Researcher: A tryptophan sits in a loop at the binding site of our target, the immunity protein Imm1 from Pseudonocardiaceae. The starting design is a 74-residue minibinder.

Target: MATLKAIFDRETGARPVLIHTLVELDAFVERVRTLAVAQECPAVAEISHADNPWGHAILEVGIGKERGFVRENSTPMRATGTTTEVADPIVYDDQGTGVDIPAGQEVPLDVVRRVLAAFLAHDARIPEDSPDLHVLS

Starting binder: SLRQEIKDLYGEVKGRVVDPGRVAELYEKFQRGELTEAEKFALVAELRAAEEDDDVNYLAYLLERQFAPERLAQ

Structure prediction before any mutation:
């Protein structure tokens, strides 16, 4: 079982949150969700393998009140959601910088939690046959 | 820009790193685009050795972010 590290602001950039269990993972997601609600803007967290972040996928994780996204930095890159959304991009807070996220990548937060649980369970990797991620073209 | 933020923060903290000579050597290679993968890990590790200095550790994180492949391409 991998230890994950998670970063969403300057403080956690300096001292990453370590995540060993599903309980800790869920608490982390709720912590960022609470921030997102308070600031009225969904936030981005970076989640990776605590000891070897470049040897594993690095996740860019959007967490809002009810919706979010996951982007897996791999070749090819994978993301949640679908490719058919035509709505305007959604602005997320990435450590104080607004970033535009394609609306089609947003999913219910429960889907984000499920993808993160798979990442934790599979040694900081998401199975290639995951129903929640699709290759970005 | 992330690269400018790294440059500014390095200037602020370079006197507080554990091994300033080694960090400076690796940082100069970073600026020239000449770091090997092993040297990227070494630079981050050298900065993280300053265990209680949050600014030095934040610089380590910014470099990790700079070294990662393009993500949220904007």
């Amino acid at each position: 079982m991998a230890t994950l590290k998670a970063i969403f602001d300057r403080e956690t950039g300096a001292r990453p949150v370590l995540i060993h269990t599903l309980v800790e993972l869920d608490a982390f997601v709720e912590r960022v969700r609470t921030l997102a609600v308070a600031q009225e803007c969904p936030a981005v967290a970076e989640i990776s393998h605590a000891d070897n972040p470049w040897g594993h996928a690095i996740l860019e994780v959007g967490i809002g009140k009810e919706r979010g996204f996951v982007r897996e930095n791999s070749t090819p890159m994978r993301a949640t959601g679908t490719t058919t959304e035509v709505a305007d991009p959604i602005v997320y807070d990435d450590q104080g910088t607004g970033v535009d996220i394609p609306a089609g990548q947003e999913v219910p937060l429960d889907v984000v939690r499920r993808v993160l649980a798979a990442f934790l369970a599979h040694d900081a990797r998401i199975p290639e046959d995951s129903p929640d991620l699709h290759v970005l073209s | 820009s992330l690269r400018q933020e790294i440059k500014d923060l390095y200037g602020e903290v370079k006197g507080r790193v554990v091994d300033p000579g080694r960090v400076a050597e690796l940082y100069e290679k970073f600026q020239r685009g000449e770091l090997t993968e092993a040297e990227k890990f070494a630079l981050v590790a050298e900065l993280r050795a300053a265990e209680e200095d949050d600014d030095v550790n934040y610089l380590a994180y910014l470099l990790e972010r700079q070294f990662a492949p393009e993500r949220l391409a904007q």

How do they meet?

Modeller: All structures and effects here come from a prediction model rather than measurement, and real binding may differ. That tryptophan, W54, lies against binder K40, F41, V44, E64 and F67. The binder's fourth helix also runs past target R10, G13, A14 and R15.

Researcher: What do the binder changes E52D and L72W do?

Modeller: The modelled interaction stays about the same. Loop position 52 only grazes target R15 with either acid. In helix 4, L72 rested against target E60 and R71, whereas the larger tryptophan just brushes E60 and N73. Neither change is kept.

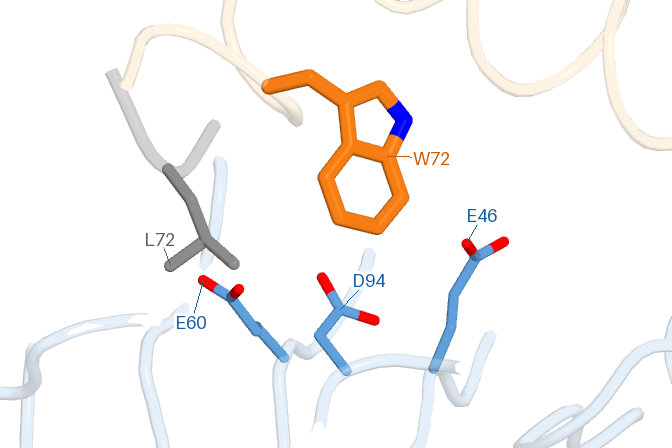
L72W near target E46, E60 and D94, with the old binder laid onto the new pose, the old side chain gray, the new one orange and target residues blue. These views use one predicted model apiece and draw its polar contacts as dashes; only those that persist from model to model count as bonds in the text.

Researcher: And E52D with L72A?

Modeller: Again the modelled interaction holds roughly level. The alanine settles against target M77, and binder Y61 stops packing against target Q95. Position 72 seems tolerant of size, and the starting design remains the running best.

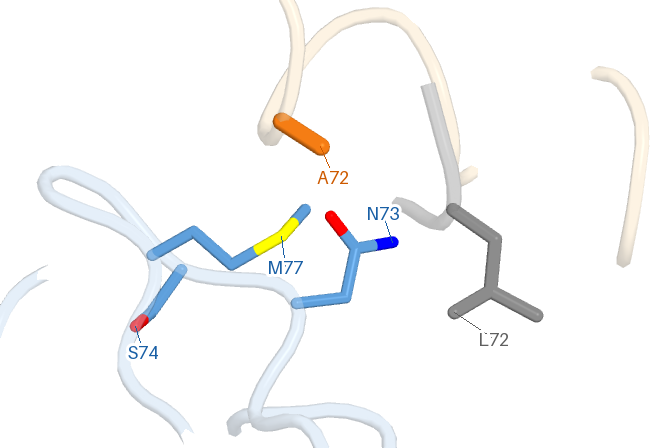
L72A near target N73, S74 and M77, with the old binder laid onto the new pose.

Researcher: What about N57Y, in helix 4?

Modeller: The modelled interaction gets stronger. The asparagine touched target A14, while tyrosine reaches both A14 and R15, probably because its ring offers a broader packing surface. This mutant becomes the running best.

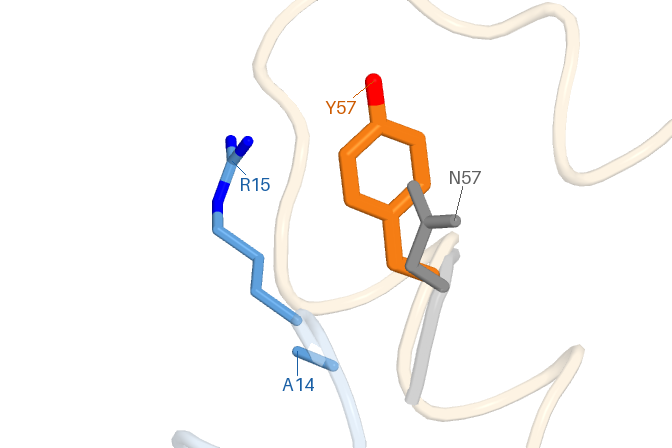
N57Y beside target A14 and R15.

Researcher: How do F41R and R48K fare in helix 3?

Modeller: They weaken the modelled interaction and are dropped. Arginine at 41 still lies against target W54. Binder R48 has no stable contact in the running best, whereas lysine there sits near target K5. Repulsion between those positive charges may contribute.

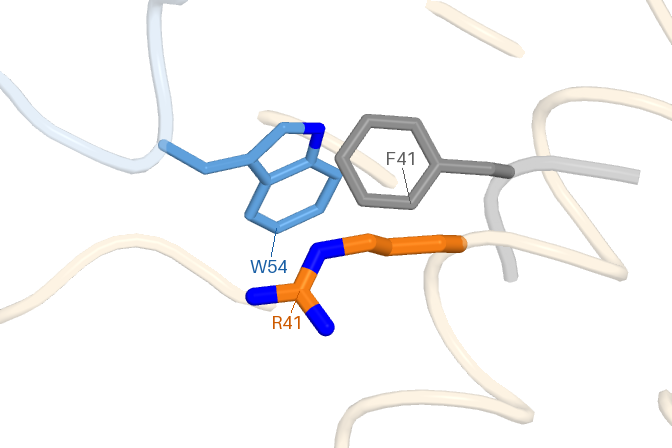
F41R beside target W54.

Researcher: Y58R with F67Y?

Modeller: The modelled interaction becomes much weaker, with no reliable placement of the binder. Y58 lay against target R10 and G13 and hydrogen bonded to Q95, while binder F67 met target W54. An arginine near R10 could be repelled, but either change might be responsible.

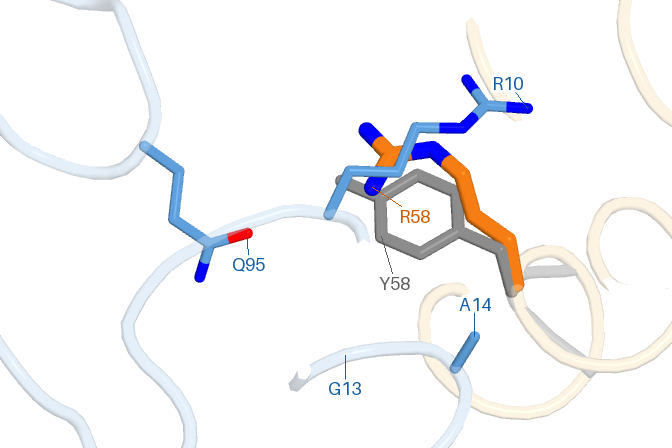
Y58R laid onto the earlier pose, near target R10, G13, A14 and Q95.

Researcher: What happens with R65S and L72I?

Modeller: This pair greatly weakens the modelled interaction, leaving the pose uncertain. Serine cannot reproduce the salt bridge from binder R65 to target D94, and isoleucine reshapes a side chain that met target E60 and R71. Given the earlier tolerance at 72, losing the arginine is the likelier cause.

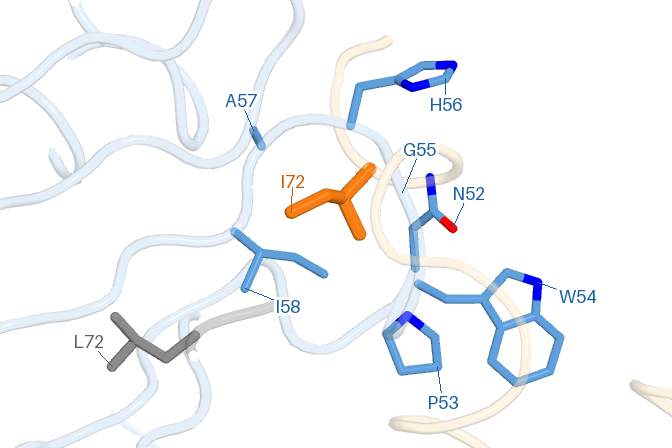
L72I laid onto the earlier pose, with target residues N52 through I58.

Researcher: And A68F alone?

Modeller: The modelled interaction gets far weaker. In helix 4, A68 only skimmed target W54 and I58, and the mutant has no dependable pose. The ring may be hard to accommodate in this particular binder, though there are no new contacts to confirm that.

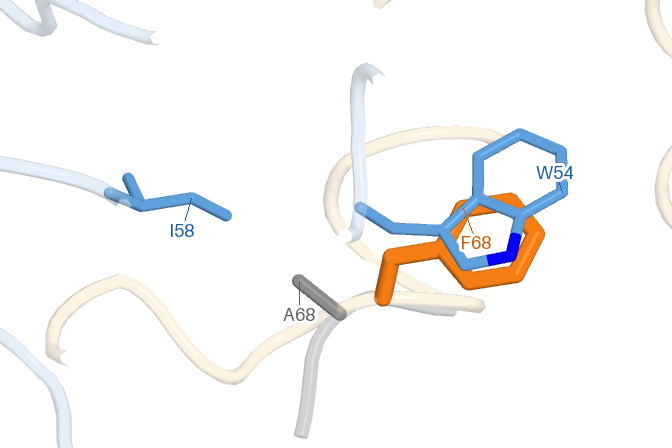
A68F laid onto the earlier pose, near target W54 and I58.

Researcher: What does E37I do in helix 3?

Modeller: It makes the modelled interaction weaker. The glutamate lightly touched target W54, and isoleucine finds no lasting partner. So faint a contact does little to explain the loss.

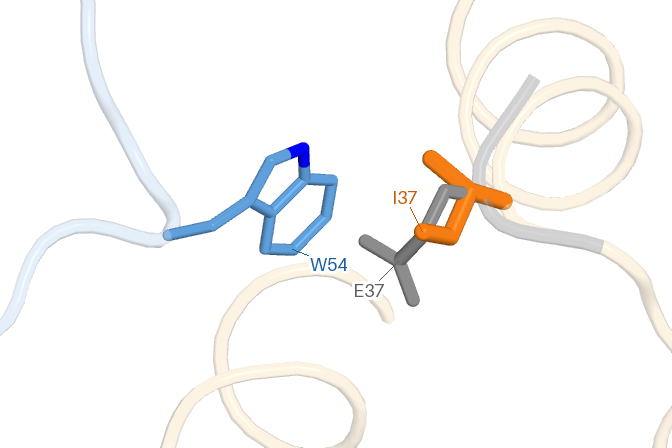
E37I near target W54.

Researcher: How about R71H, near the binder's end?

Modeller: A weaker modelled interaction results. In the running best, binder R71 forms a salt bridge with target E46. Histidine makes no consistent contact, plausibly because it is shorter and mostly uncharged.

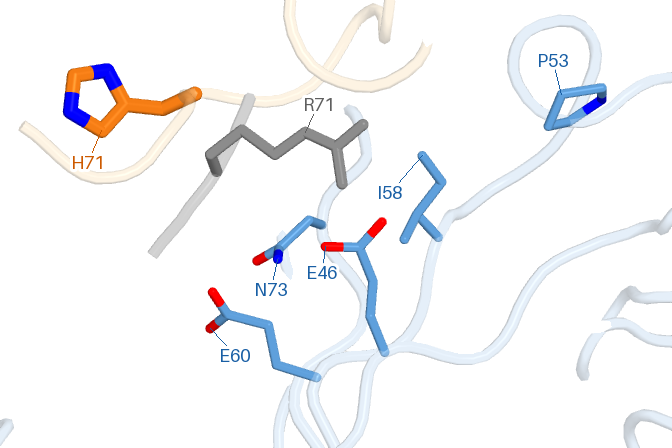
R71H with target E46, P53, I58, E60 and N73.

Researcher: D54W together with Y57E?

Modeller: The modelled interaction weakens sharply, and no clear pose emerges. Binder D54 and Y57 both packed against target A14 and R15, with D54 also forming a salt bridge to R15. Exchanging the places of acid and ring apparently fails to preserve that fit.

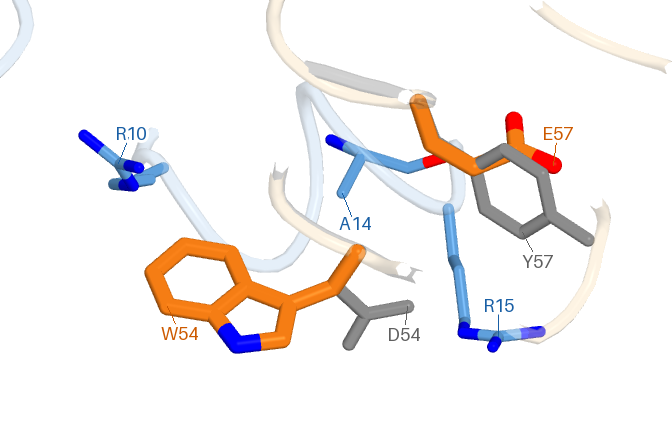
D54W and Y57E laid onto the earlier pose, near target R10, A14 and R15.

Researcher: What comes of F41G and R48D?

Modeller: A much weaker modelled interaction, with the binder's position unresolved. Glycine removes the ring that met target W54 and may loosen helix 3. Binder R48 had no regular partner, but reversing its charge could matter too.

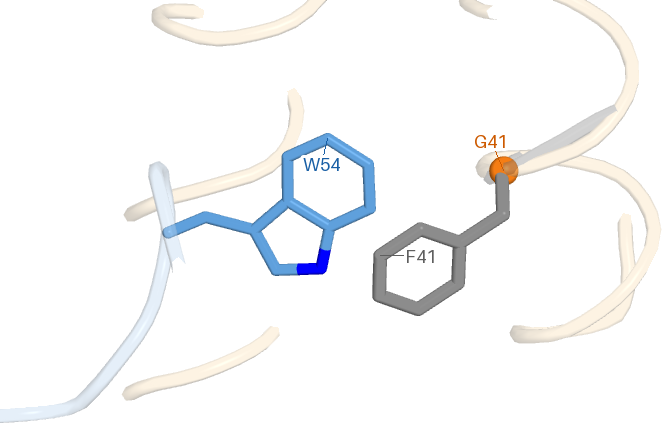
F41G laid onto the earlier pose, beside target W54.

Researcher: And D55E with F67I?

Modeller: The modelled interaction is far weaker, without a trustworthy pose. Binder D55 formed a salt bridge with target R10, and glutamate keeps the charge but lengthens the reach. Isoleucine removes a flat aromatic face from beside target W54. Either could spoil the fit.

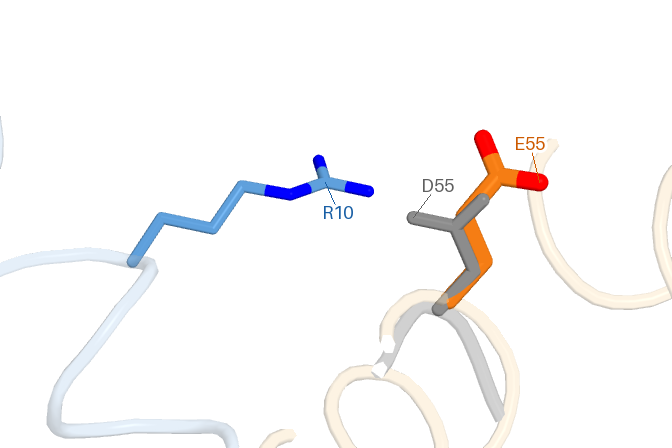
D55E laid onto the earlier pose, beside target R10.

Researcher: What about E37Y and A68W?

Modeller: Together they make the modelled interaction much weaker, and the pose is unreliable. Both original residues grazed target W54, with A68 also near target I58, so two large rings may crowd that loop. The running best still carries only N57Y.

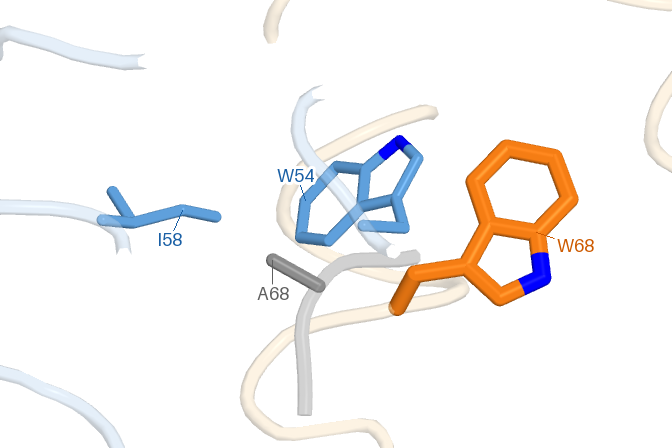
A68W near target W54 and I58.

Researcher: How does the mutant with D8E and F41H do?

Modeller: Its modelled interaction is stronger, and both changes join the running best. Position 8, in helix 1, has no persistent target contact before or after. Histidine at 41 lies against target W54 as phenylalanine did, offering a smaller, more polar ring. These contacts do not explain the gain or show which change supplies it.

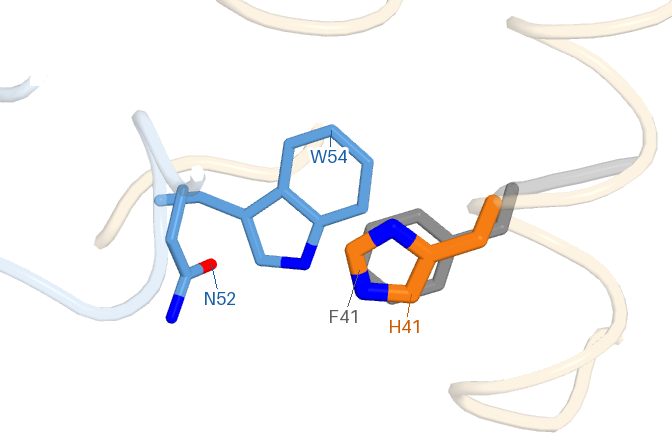
F41H beside target N52 and W54.

Researcher: What happens when A68F comes with P69Y?

Modeller: The modelled interaction gets stronger, and both are carried forward. The pose shifts, and where alanine made only glancing contact, F68 nestles against target W54, A57, I58 and N73. Binder P69 had a backbone hydrogen bond to target N73, while tyrosine merely brushes E60 and N73. Binder R65 moves its salt bridge from target D94 to E46, and binder R71 gains a hydrogen bond to the backbone of target W54.

Replacing proline may let the helix adjust to the ring that was unfavorable alone. However, D8E and F41H are now present too, so P69Y cannot take sole credit.

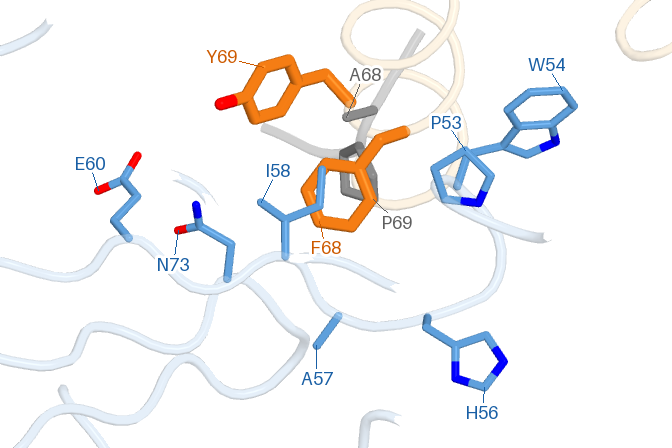
A68F and P69Y among target P53, W54, H56, A57, I58, E60 and N73.

Researcher: Y58F with F67R?

Modeller: That gives a far weaker modelled interaction and no settled pose. Phenylalanine lacks the hydroxyl that suited Y58 to hydrogen bonding with target Q95, and arginine replaces a ring against target W54 with a flexible, charged chain. Their effects cannot be separated.

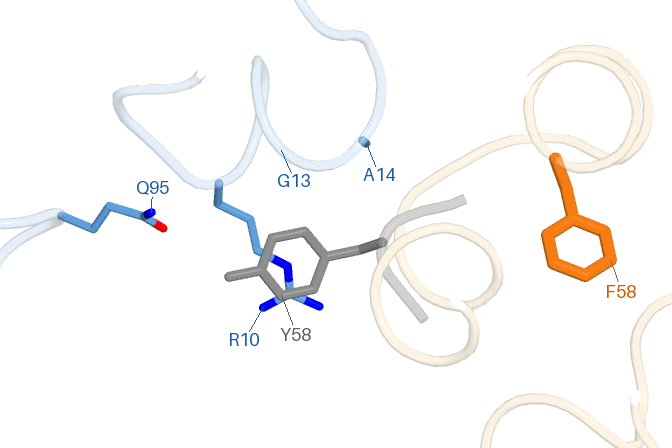
Y58F laid onto the earlier pose, near target R10, G13, A14 and Q95.

Researcher: And Y58Q by itself?

Modeller: The modelled interaction weakens greatly, and the binder cannot be placed with confidence. Glutamine can hydrogen bond, but probably cannot both cover target R10, G13 and A14 and reach Q95 as tyrosine did. Here the loss traces to position 58 alone.

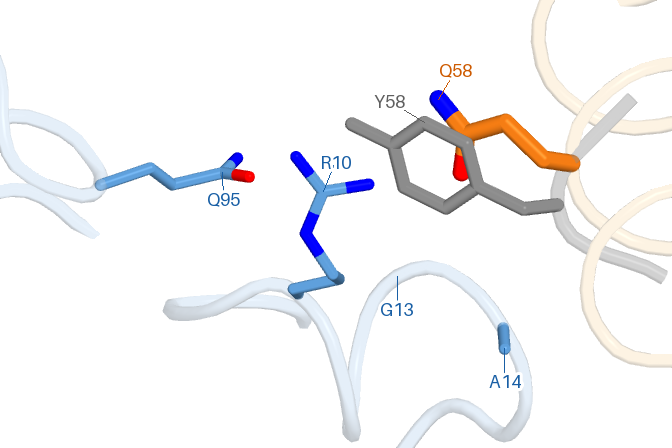
Y58Q with target R10, G13, A14 and Q95.

Researcher: How about R65N with F67V, both in helix 4?

Modeller: The modelled interaction gets far weaker, and where the binder sits becomes unclear. Binder R65 lay against target E46 and formed a salt bridge with it, which the short, neutral asparagine cannot do. Valine offers target W54 less surface than the ring of binder F67 did. Either loss, or both, could explain the result.

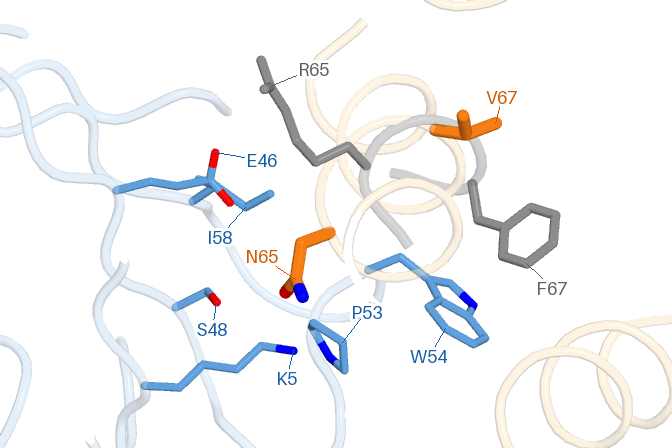
R65N and F67V laid onto the earlier pose, near target K5, E46, S48, P53, W54 and I58.

Researcher: What do E52D and D54G do together?

Modeller: They leave the modelled interaction much weaker. In the running best, binder E52 and D54 both form salt bridges with target R15. The shorter D52 hardly reaches it, and G54 gives up the packing too, only grazing target A14. Binder R71 also loses its hydrogen bond to target W54. Since E52D was tolerated earlier, D54G looks more costly, although E52 had no salt bridge then.

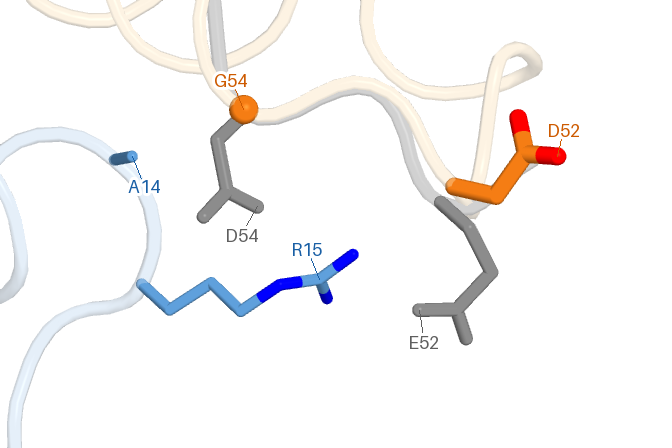
D54G and E52D near target A14 and R15.

Researcher: Which design is best overall?

Modeller: The one carrying D8E, F41H, N57Y, A68F and P69Y. Its modelled interaction is far stronger than the starting design's, and its interface is confidently predicted.

Final binder: SLRQEIKELYGEVKGRVVDPGRVAELYEKFQRGELTEAEKHALVAELRAAEEDDDVYYLAYLLERQFFYERLAQ

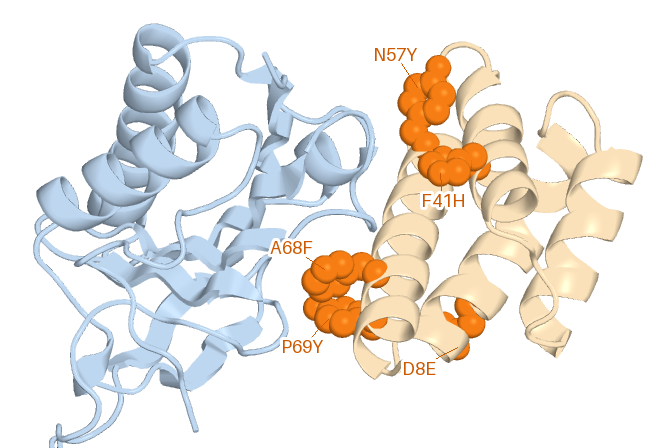
The final complex, with the target pale blue, the binder pale orange and side chains that differ from the start as orange spheres.

Researcher: So what does this target want from a binder?

Modeller: The predictions favor surrounding target W54 with binder K40, V44 and rings at 41, 67 and 68, plus hydrogen bonds from binder E37 and R71. The ring at 68 is conditional, favored only as phenylalanine alongside Y69, H41 and E8.

Along target R10 to R15, they favor tyrosines at binder 57 and 58 for packing, and acids at 52, 54 and 55 to pair with the arginines. Between these patches, binder Y61 and R65 engage target E46, and binder E64 pairs with target K5, though Y61 and E64 are never varied.

Single changes argue against glutamine at 58, histidine at 71 and isoleucine at 37. Paired changes suggest, less firmly, avoiding the loss of D54, D55, R65 or F67, glycine at 41, and a lysine facing target K5.